# Fitting a minibinder to the face of a four-helix bundle

The surface this binder covers is formed by helices near the two ends of the target, a four-helix bundle protein from unclassified Gemmatimonadota. Leucines, isoleucines and a methionine make up a hydrophobic patch, bordered by charged and polar side chains. A 77-residue minibinder meets it with a helix, several strands and their connecting loops.

Target sequence: MVLRASAGSLLVHDIASSIATDVIGQVRTFGSSERFTLGDQLIRAAVSVPANIAEGCGRGTITDFRRFLLYARGSAQEVLSLLQVARRSRLGRREAIVALENRTALVLKMIVRLYDHPPPDR

Starting binder: HKNYEVLPWDSPFVRANIGKTLEEVRAAGRERMSPRARAMLDYLSDFFGPDFPVEVIGNVIVILRNNRPVFFVRVRD

One target helix contributes A7, G8, L10, L11, D14, I15 and I19. The other contributes N102, R103, A105, L106, K109, M110, R113 and L114. Each variant below carries one mutation in the binder and is compared with the working design, meaning the best one so far. All structures and binding outcomes here come from computation, and none from measurement.

## Aromatic side chains across both target helices

Under Y to F at position 4, the binder's predicted affinity barely moves. Y4, on the binder's first strand, rests against target L10, L11 and D14, and hydrogen bonds to D14 and to the backbone of both leucines. Phenylalanine lacks the hydroxyl and loses those bonds, but keeps the packing. This suggests that the ring supplies much of what the position offers. The working design keeps Y4.

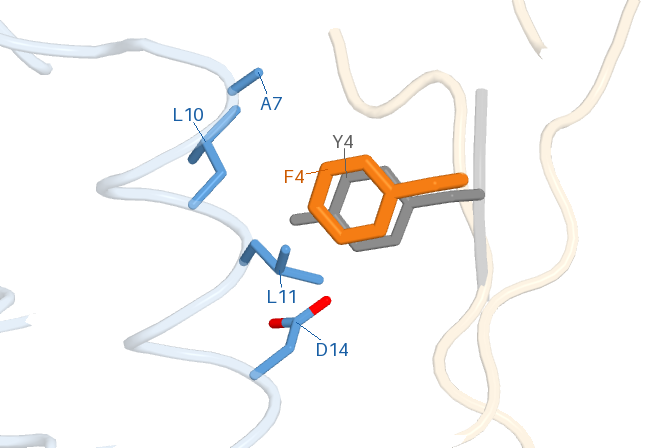
Y to F at position 4 beside target A7, L10, L11 and D14, with the old side chain in gray, the new one in orange and target residues in blue. These views use one predicted model apiece and draw its polar contacts as dashes; the discussion ignores those that don't recur across predictions.

F to Y at position 71 renders the binder less potent in the prediction. F71, on the fourth strand, bridges the target helices by touching I15 and I19 on one side and R103 and L106 on the other. The tyrosine variant yields no reliable bound structure. One possible cause is that its hydroxyl lands among greasy side chains without a well-placed partner.

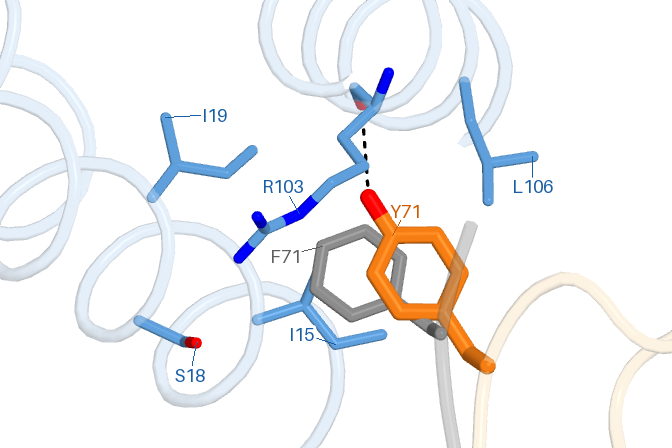
F to Y at position 71, with target I15, S18, I19, R103 and L106.

The variant with F to D at position 47 is predicted to be affinity-lowering. F47 extends from the binder's third helix to lie against target R113 and L114. With aspartate, the binder cannot be placed on the target with confidence. An acid near an arginine might look attractive, but aspartate is short, costly to strip of water and unfavorable within a helix, any of which could count against it.

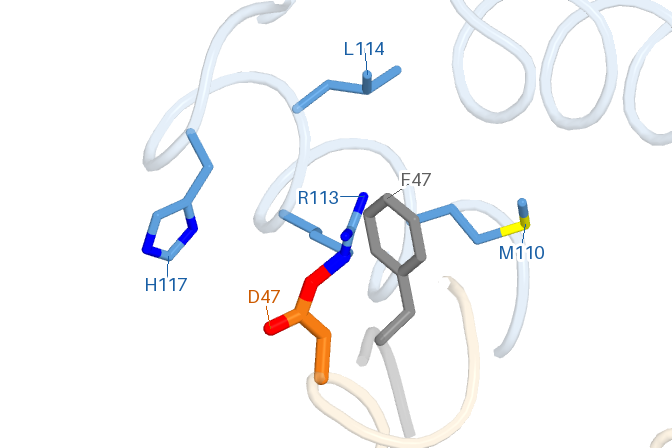
F to D at position 47, with target M110, R113, L114 and H117.

## The third helix and the first strand

For D to Q at position 46, the prediction is that the binder holds the target about as well as before. D46 hydrogen bonds to target R113 through its backbone, while glutamine only grazes that residue. Binder V70 also loses its packing with target R103, and binder F71 with target I19. The acidic side chain appears dispensable, but replacing it brings no gain, so D46 stays.

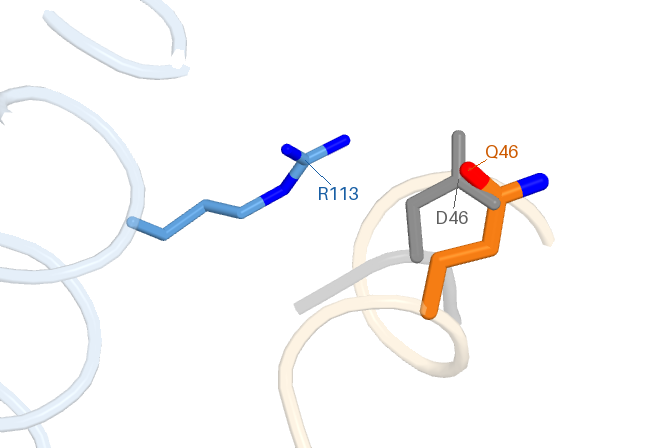
D to Q at position 46, with target R113.

If we introduce L to F at position 44, we see roughly steady binding in the model. Both side chains reach from the third helix to target L11, although with phenylalanine the neighboring binder Y43 loses its contact with target A7 and its hydrogen bond to the G8 backbone. The site seems to accept a larger hydrophobic group without rewarding it, and L44 remains.

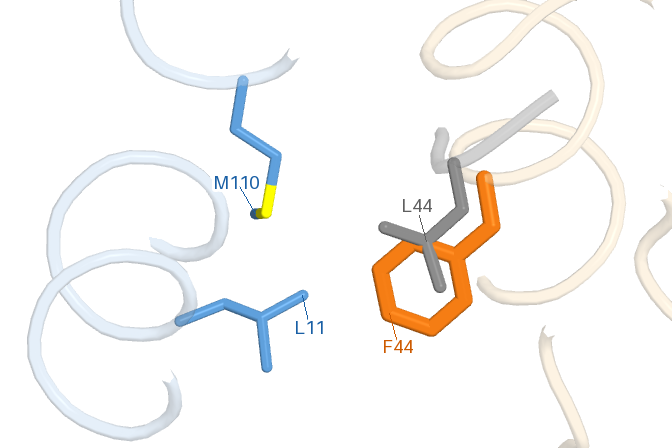
L to F at position 44, with target L11 and M110.

With Y to L at position 4, computed affinity moves downward. No trustworthy pose emerges to compare with tyrosine's hold on target L10, L11 and D14. Since phenylalanine is tolerated here, the likely lesson is that hydrophobicity alone is insufficient, and that a flat ring fits this stretch of helix better than a branched chain.

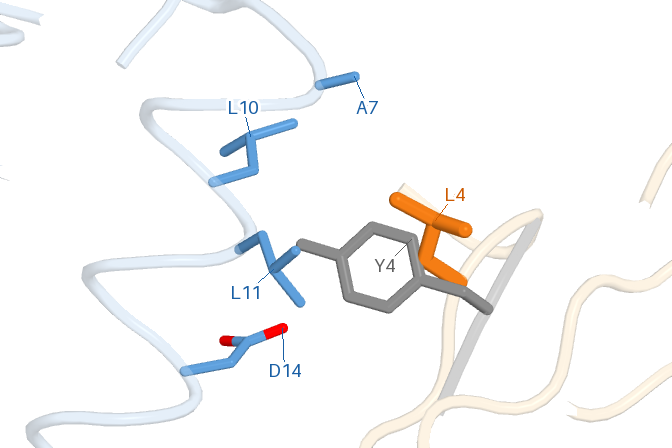
Y to L at position 4, with target A7, L10, L11 and D14.

## Around target L106, M110 and R113

F to L at position 48 renders the binder far more potent in the prediction. This third-helix residue faces target L106 and M110, and leucine touches both, just as phenylalanine does. Elsewhere, binder V70 trades its packing against target R103 for a backbone hydrogen bond, while binder V6 and F71 lose touch with target D14 and I19, respectively.

These shifts do not readily explain so large a gain. Perhaps the smaller side chain lets the helix settle more comfortably against the hydrophobic patch. L48 joins the working design.

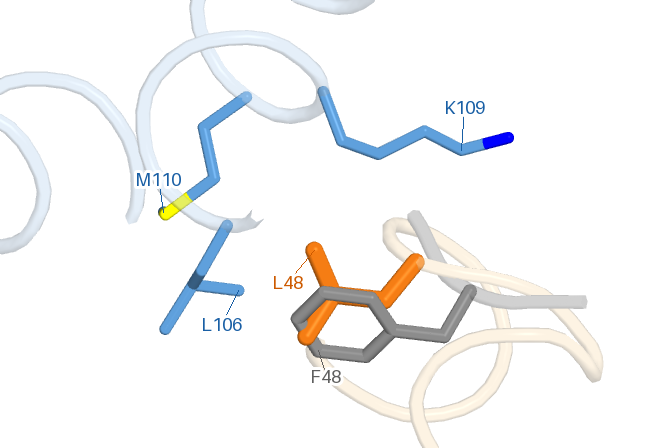
F to L at position 48, with target L106, K109 and M110.

I to V at position 63 comes out as affinity-lowering in the model. Valine, one carbon smaller, still reaches target L106 from the third strand. Binder F71 shifts its contacts toward target L11 and L106 and away from R103, and binder Y43 leaves target A7. Isoleucine probably fills the space beside L106 more completely, a difference that the mere presence of a contact would hide.

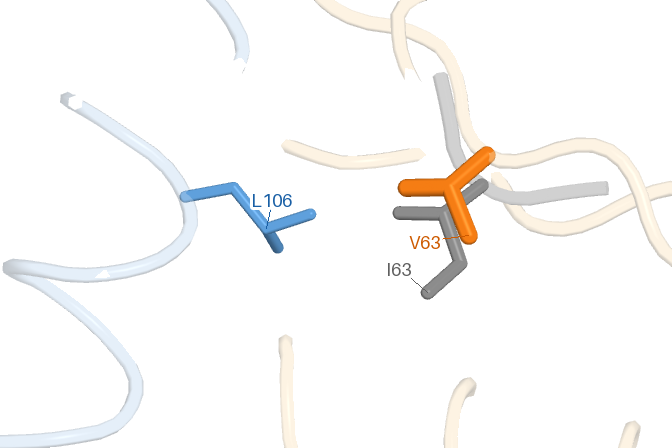
I to V at position 63, with target L106.

The prediction for F to P at position 47 is that it makes the binder bind worse. In the working design, F47 covers target M110, R113 and L114, and its backbone hydrogen bonds to R113. Proline retains only the packing with R113, and several other contacts go, including that between binder L48 and target M110. With its constrained ring and missing amide hydrogen, proline may distort the helix that presents these residues.

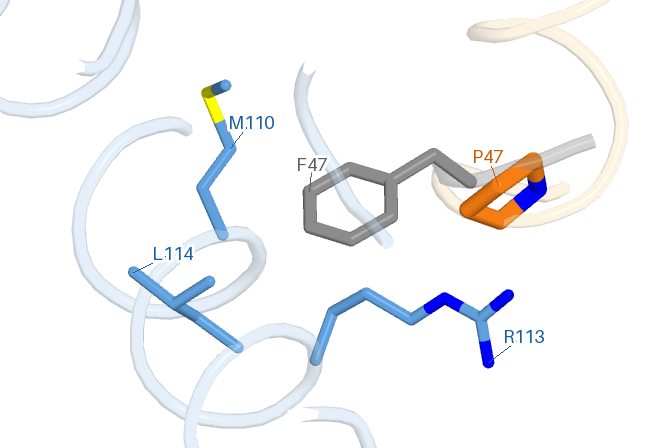
F to P at position 47, with target M110, R113 and L114.

If we introduce L to E at position 48, we see far looser predicted binding. Leucine's contacts with target L106 and M110 vanish, and glutamate finds no lasting partner. Next door, binder F47 loses target L114 and its backbone bond to R113. A carboxylate is expensive to bury against hydrophobic side chains, which plausibly unsettles this whole section of the interface.

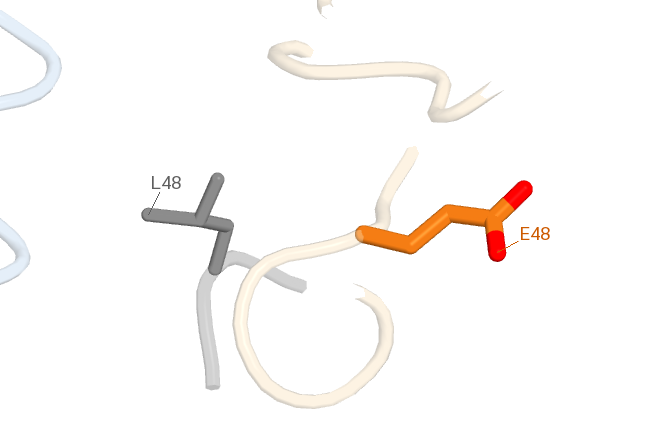
L to E at position 48, with the old binder laid onto the new pose and no target residue close enough to be drawn.

## Facing target L11 and N102

Under L to G at position 44, modelled affinity falls. Glycine has no side chain to lay against target L11, and binder Y43 loses its hold on target A7 and G8. Binder Y4 shifts a hydrogen bond from the backbone of target L10 to that of S9. Given that phenylalanine is acceptable at 44, the position appears to need hydrophobic bulk, and glycine's flexibility may also weaken the helix.

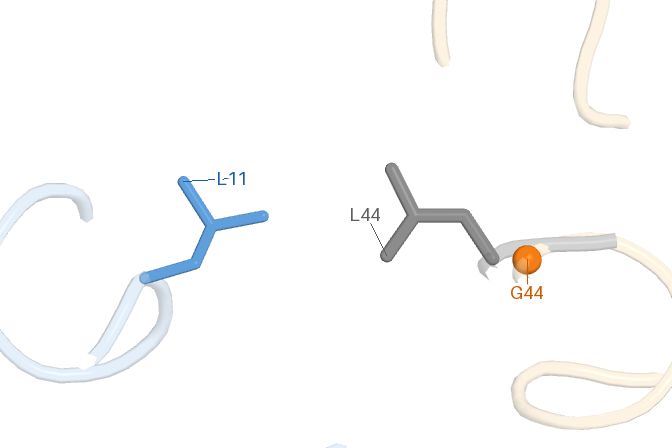
L to G at position 44, with target L11.

V to Y at position 70 is expected to render the binder less potent. V70, on the fourth strand, touches target N102 and makes a backbone hydrogen bond to R103. Tyrosine spreads across A99, N102, R103 and L106, but the hydrogen bond disappears and binder R65 loses contact with target A105. The ring may crowd its neighbors, so that broader coverage comes with a poorer fit.

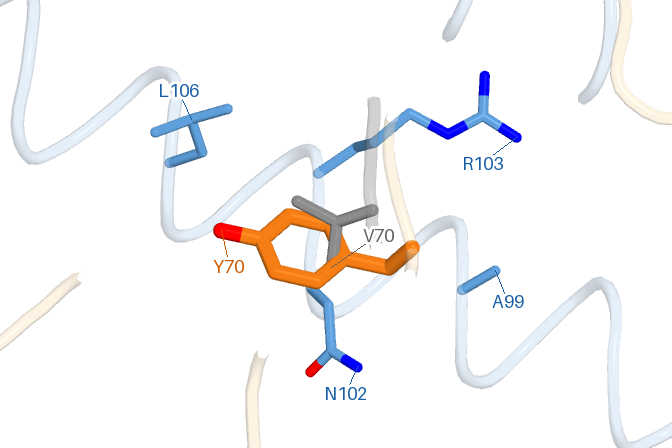
V to Y at position 70, with target A99, N102, R103 and L106.

The variant with Y to I at position 4 is computed to be affinity-lowering. Tyrosine's hydrogen bonds and its packing against target L11 are gone, leaving isoleucine just brushing D14. Alongside the leucine and phenylalanine results, this strengthens the inference that the site depends on the reach and shape of an aromatic ring.

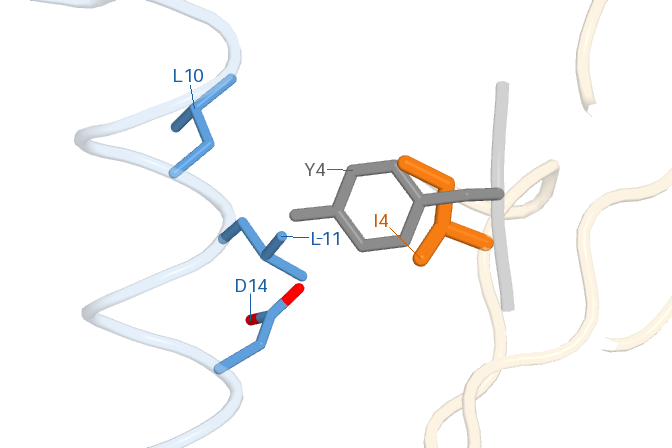
Y to I at position 4, with target L10, L11 and D14.

## The binder's loops

N to D at position 66 is predicted to leave the binder binding much as before. Asparagine hydrogen bonds to target N102, whereas aspartate, whose side chain cannot donate such a bond, makes no consistent contact. Binder R65 and V70 also give up interactions with target N102 and R103, while binder D51 gains a salt bridge to target K109. The losses and gains may roughly cancel, and N66 is retained.

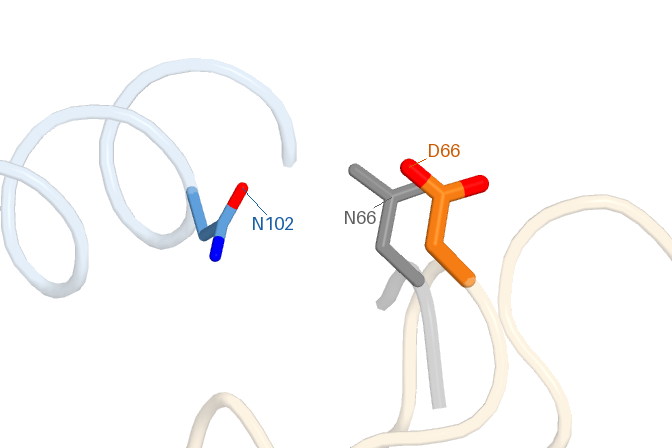
N to D at position 66, with target N102.

If we introduce I to R at position 18, the model shows tighter binding. The isoleucine has no persistent contact with the target, and arginine ends up near target R93, a like charge that should repel it. Farther away, binder V6, M40 and V70 gain packing with target D14, L11 and R103, respectively. Binder Y43 loses its A7 contact and G8 hydrogen bond, and binder L48 loses target M110.

The local contacts do not explain the improvement. A polar residue might suit this loop better and subtly change how the binder sits, but that is a guess. R18 is carried forward alongside L48.

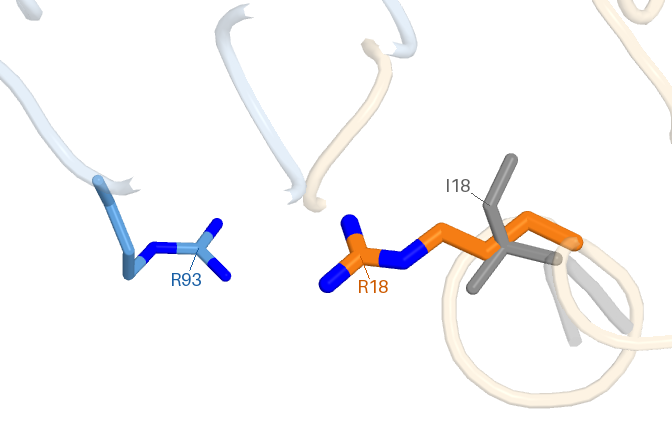
I to R at position 18, with target R93.

With F to M at position 52, predicted affinity moves downward. The loop's phenylalanine lies across target A105, L106 and K109, while methionine reaches only L106 and K109. Binder M40 and R65 also lose packing, and new polar contacts, including a salt bridge from binder D51 to target K109, do not make up the difference. A broad, rigid ring probably covers this patch better than a flexible chain.

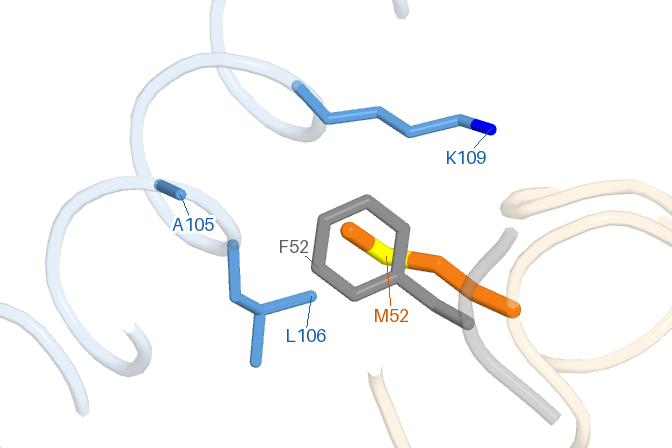
F to M at position 52, with target A105, L106 and K109.

## Beside target R103 and R113

F to E at position 71 renders the binder more potent in the prediction. Glutamate gives up target I19 but still lies against I15, R103 and L106, and it adds a salt bridge to R103. Its carbon stem apparently preserves enough packing while its charged tip finds a partner.

That pairing could explain why glutamate helps where the bulkier, uncharged tyrosine hurts. It also offers a contrast with binder position 48, where glutamate has no such partner. E71 enters the working design.

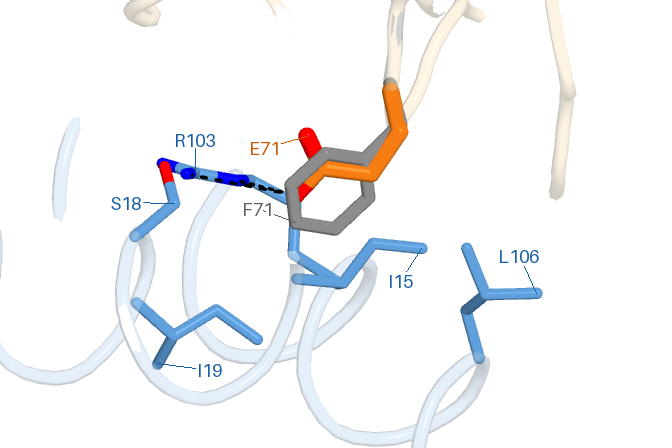
F to E at position 71, with target I15, S18, I19, R103 and L106.

The variant with F to K at position 47 is modelled as roughly affinity-preserving. Lysine loses the ring's packing with target M110, R113 and L114 and brings a positive charge near R113, yet the backbone hydrogen bond to R113 survives. Lysine suits a helix better than aspartate or proline does, so backbone geometry may matter more here than aromatic contact. Those variants are made in earlier working designs, however, which limits the comparison. F47 stays.

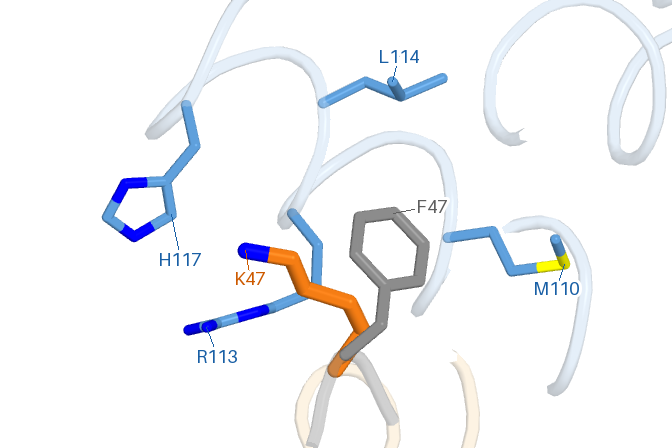
F to K at position 47, with target M110, R113, L114 and H117.

## The interface as a whole

The best design combines F to L at position 48, I to R at position 18 and F to E at position 71. It is predicted to bind far better than the starting binder, and its interface is modelled with confidence.

Final binder: HKNYEVLPWDSPFVRANRGKTLEEVRAAGRERMSPRARAMLDYLSDFLGPDFPVEVIGNVIVILRNNRPVEFVRVRD

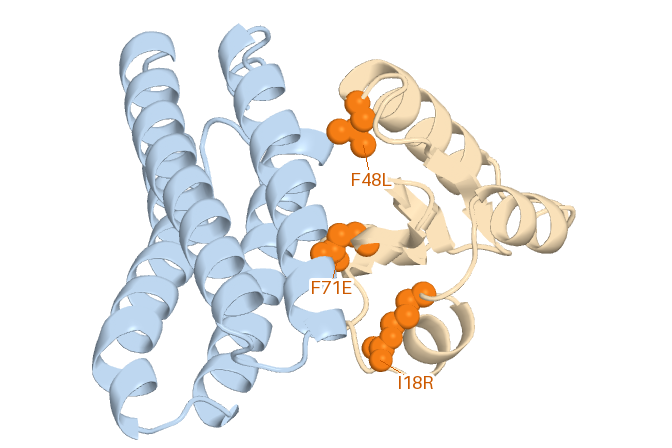
The final complex, with the target in pale blue, the binder in pale orange and the side chains that differ from the start as orange spheres.

The predictions favor a binder that covers target L11 and L106 with hydrophobic side chains of carefully matched size. Around L106, that means leucine at binder position 48, isoleucine over valine at 63 and phenylalanine over methionine at 52. Around L11, it means an aromatic ring at position 4 and leucine or phenylalanine at 44.

Toward the polar border, they favor glutamate at binder position 71 to pair with target R103, a compact valine at 70, and a helix-compatible residue at 47 that keeps its backbone bond to target R113. Arginine is preferred to isoleucine at 18 for unclear reasons, while 46 and 66 tolerate the polar replacements tried.

The binder changes that the predictions argue against are an unpaired acid at 48, leucine or isoleucine at 4, glycine at 44, aspartate or proline at 47, and tyrosine at 70 or 71.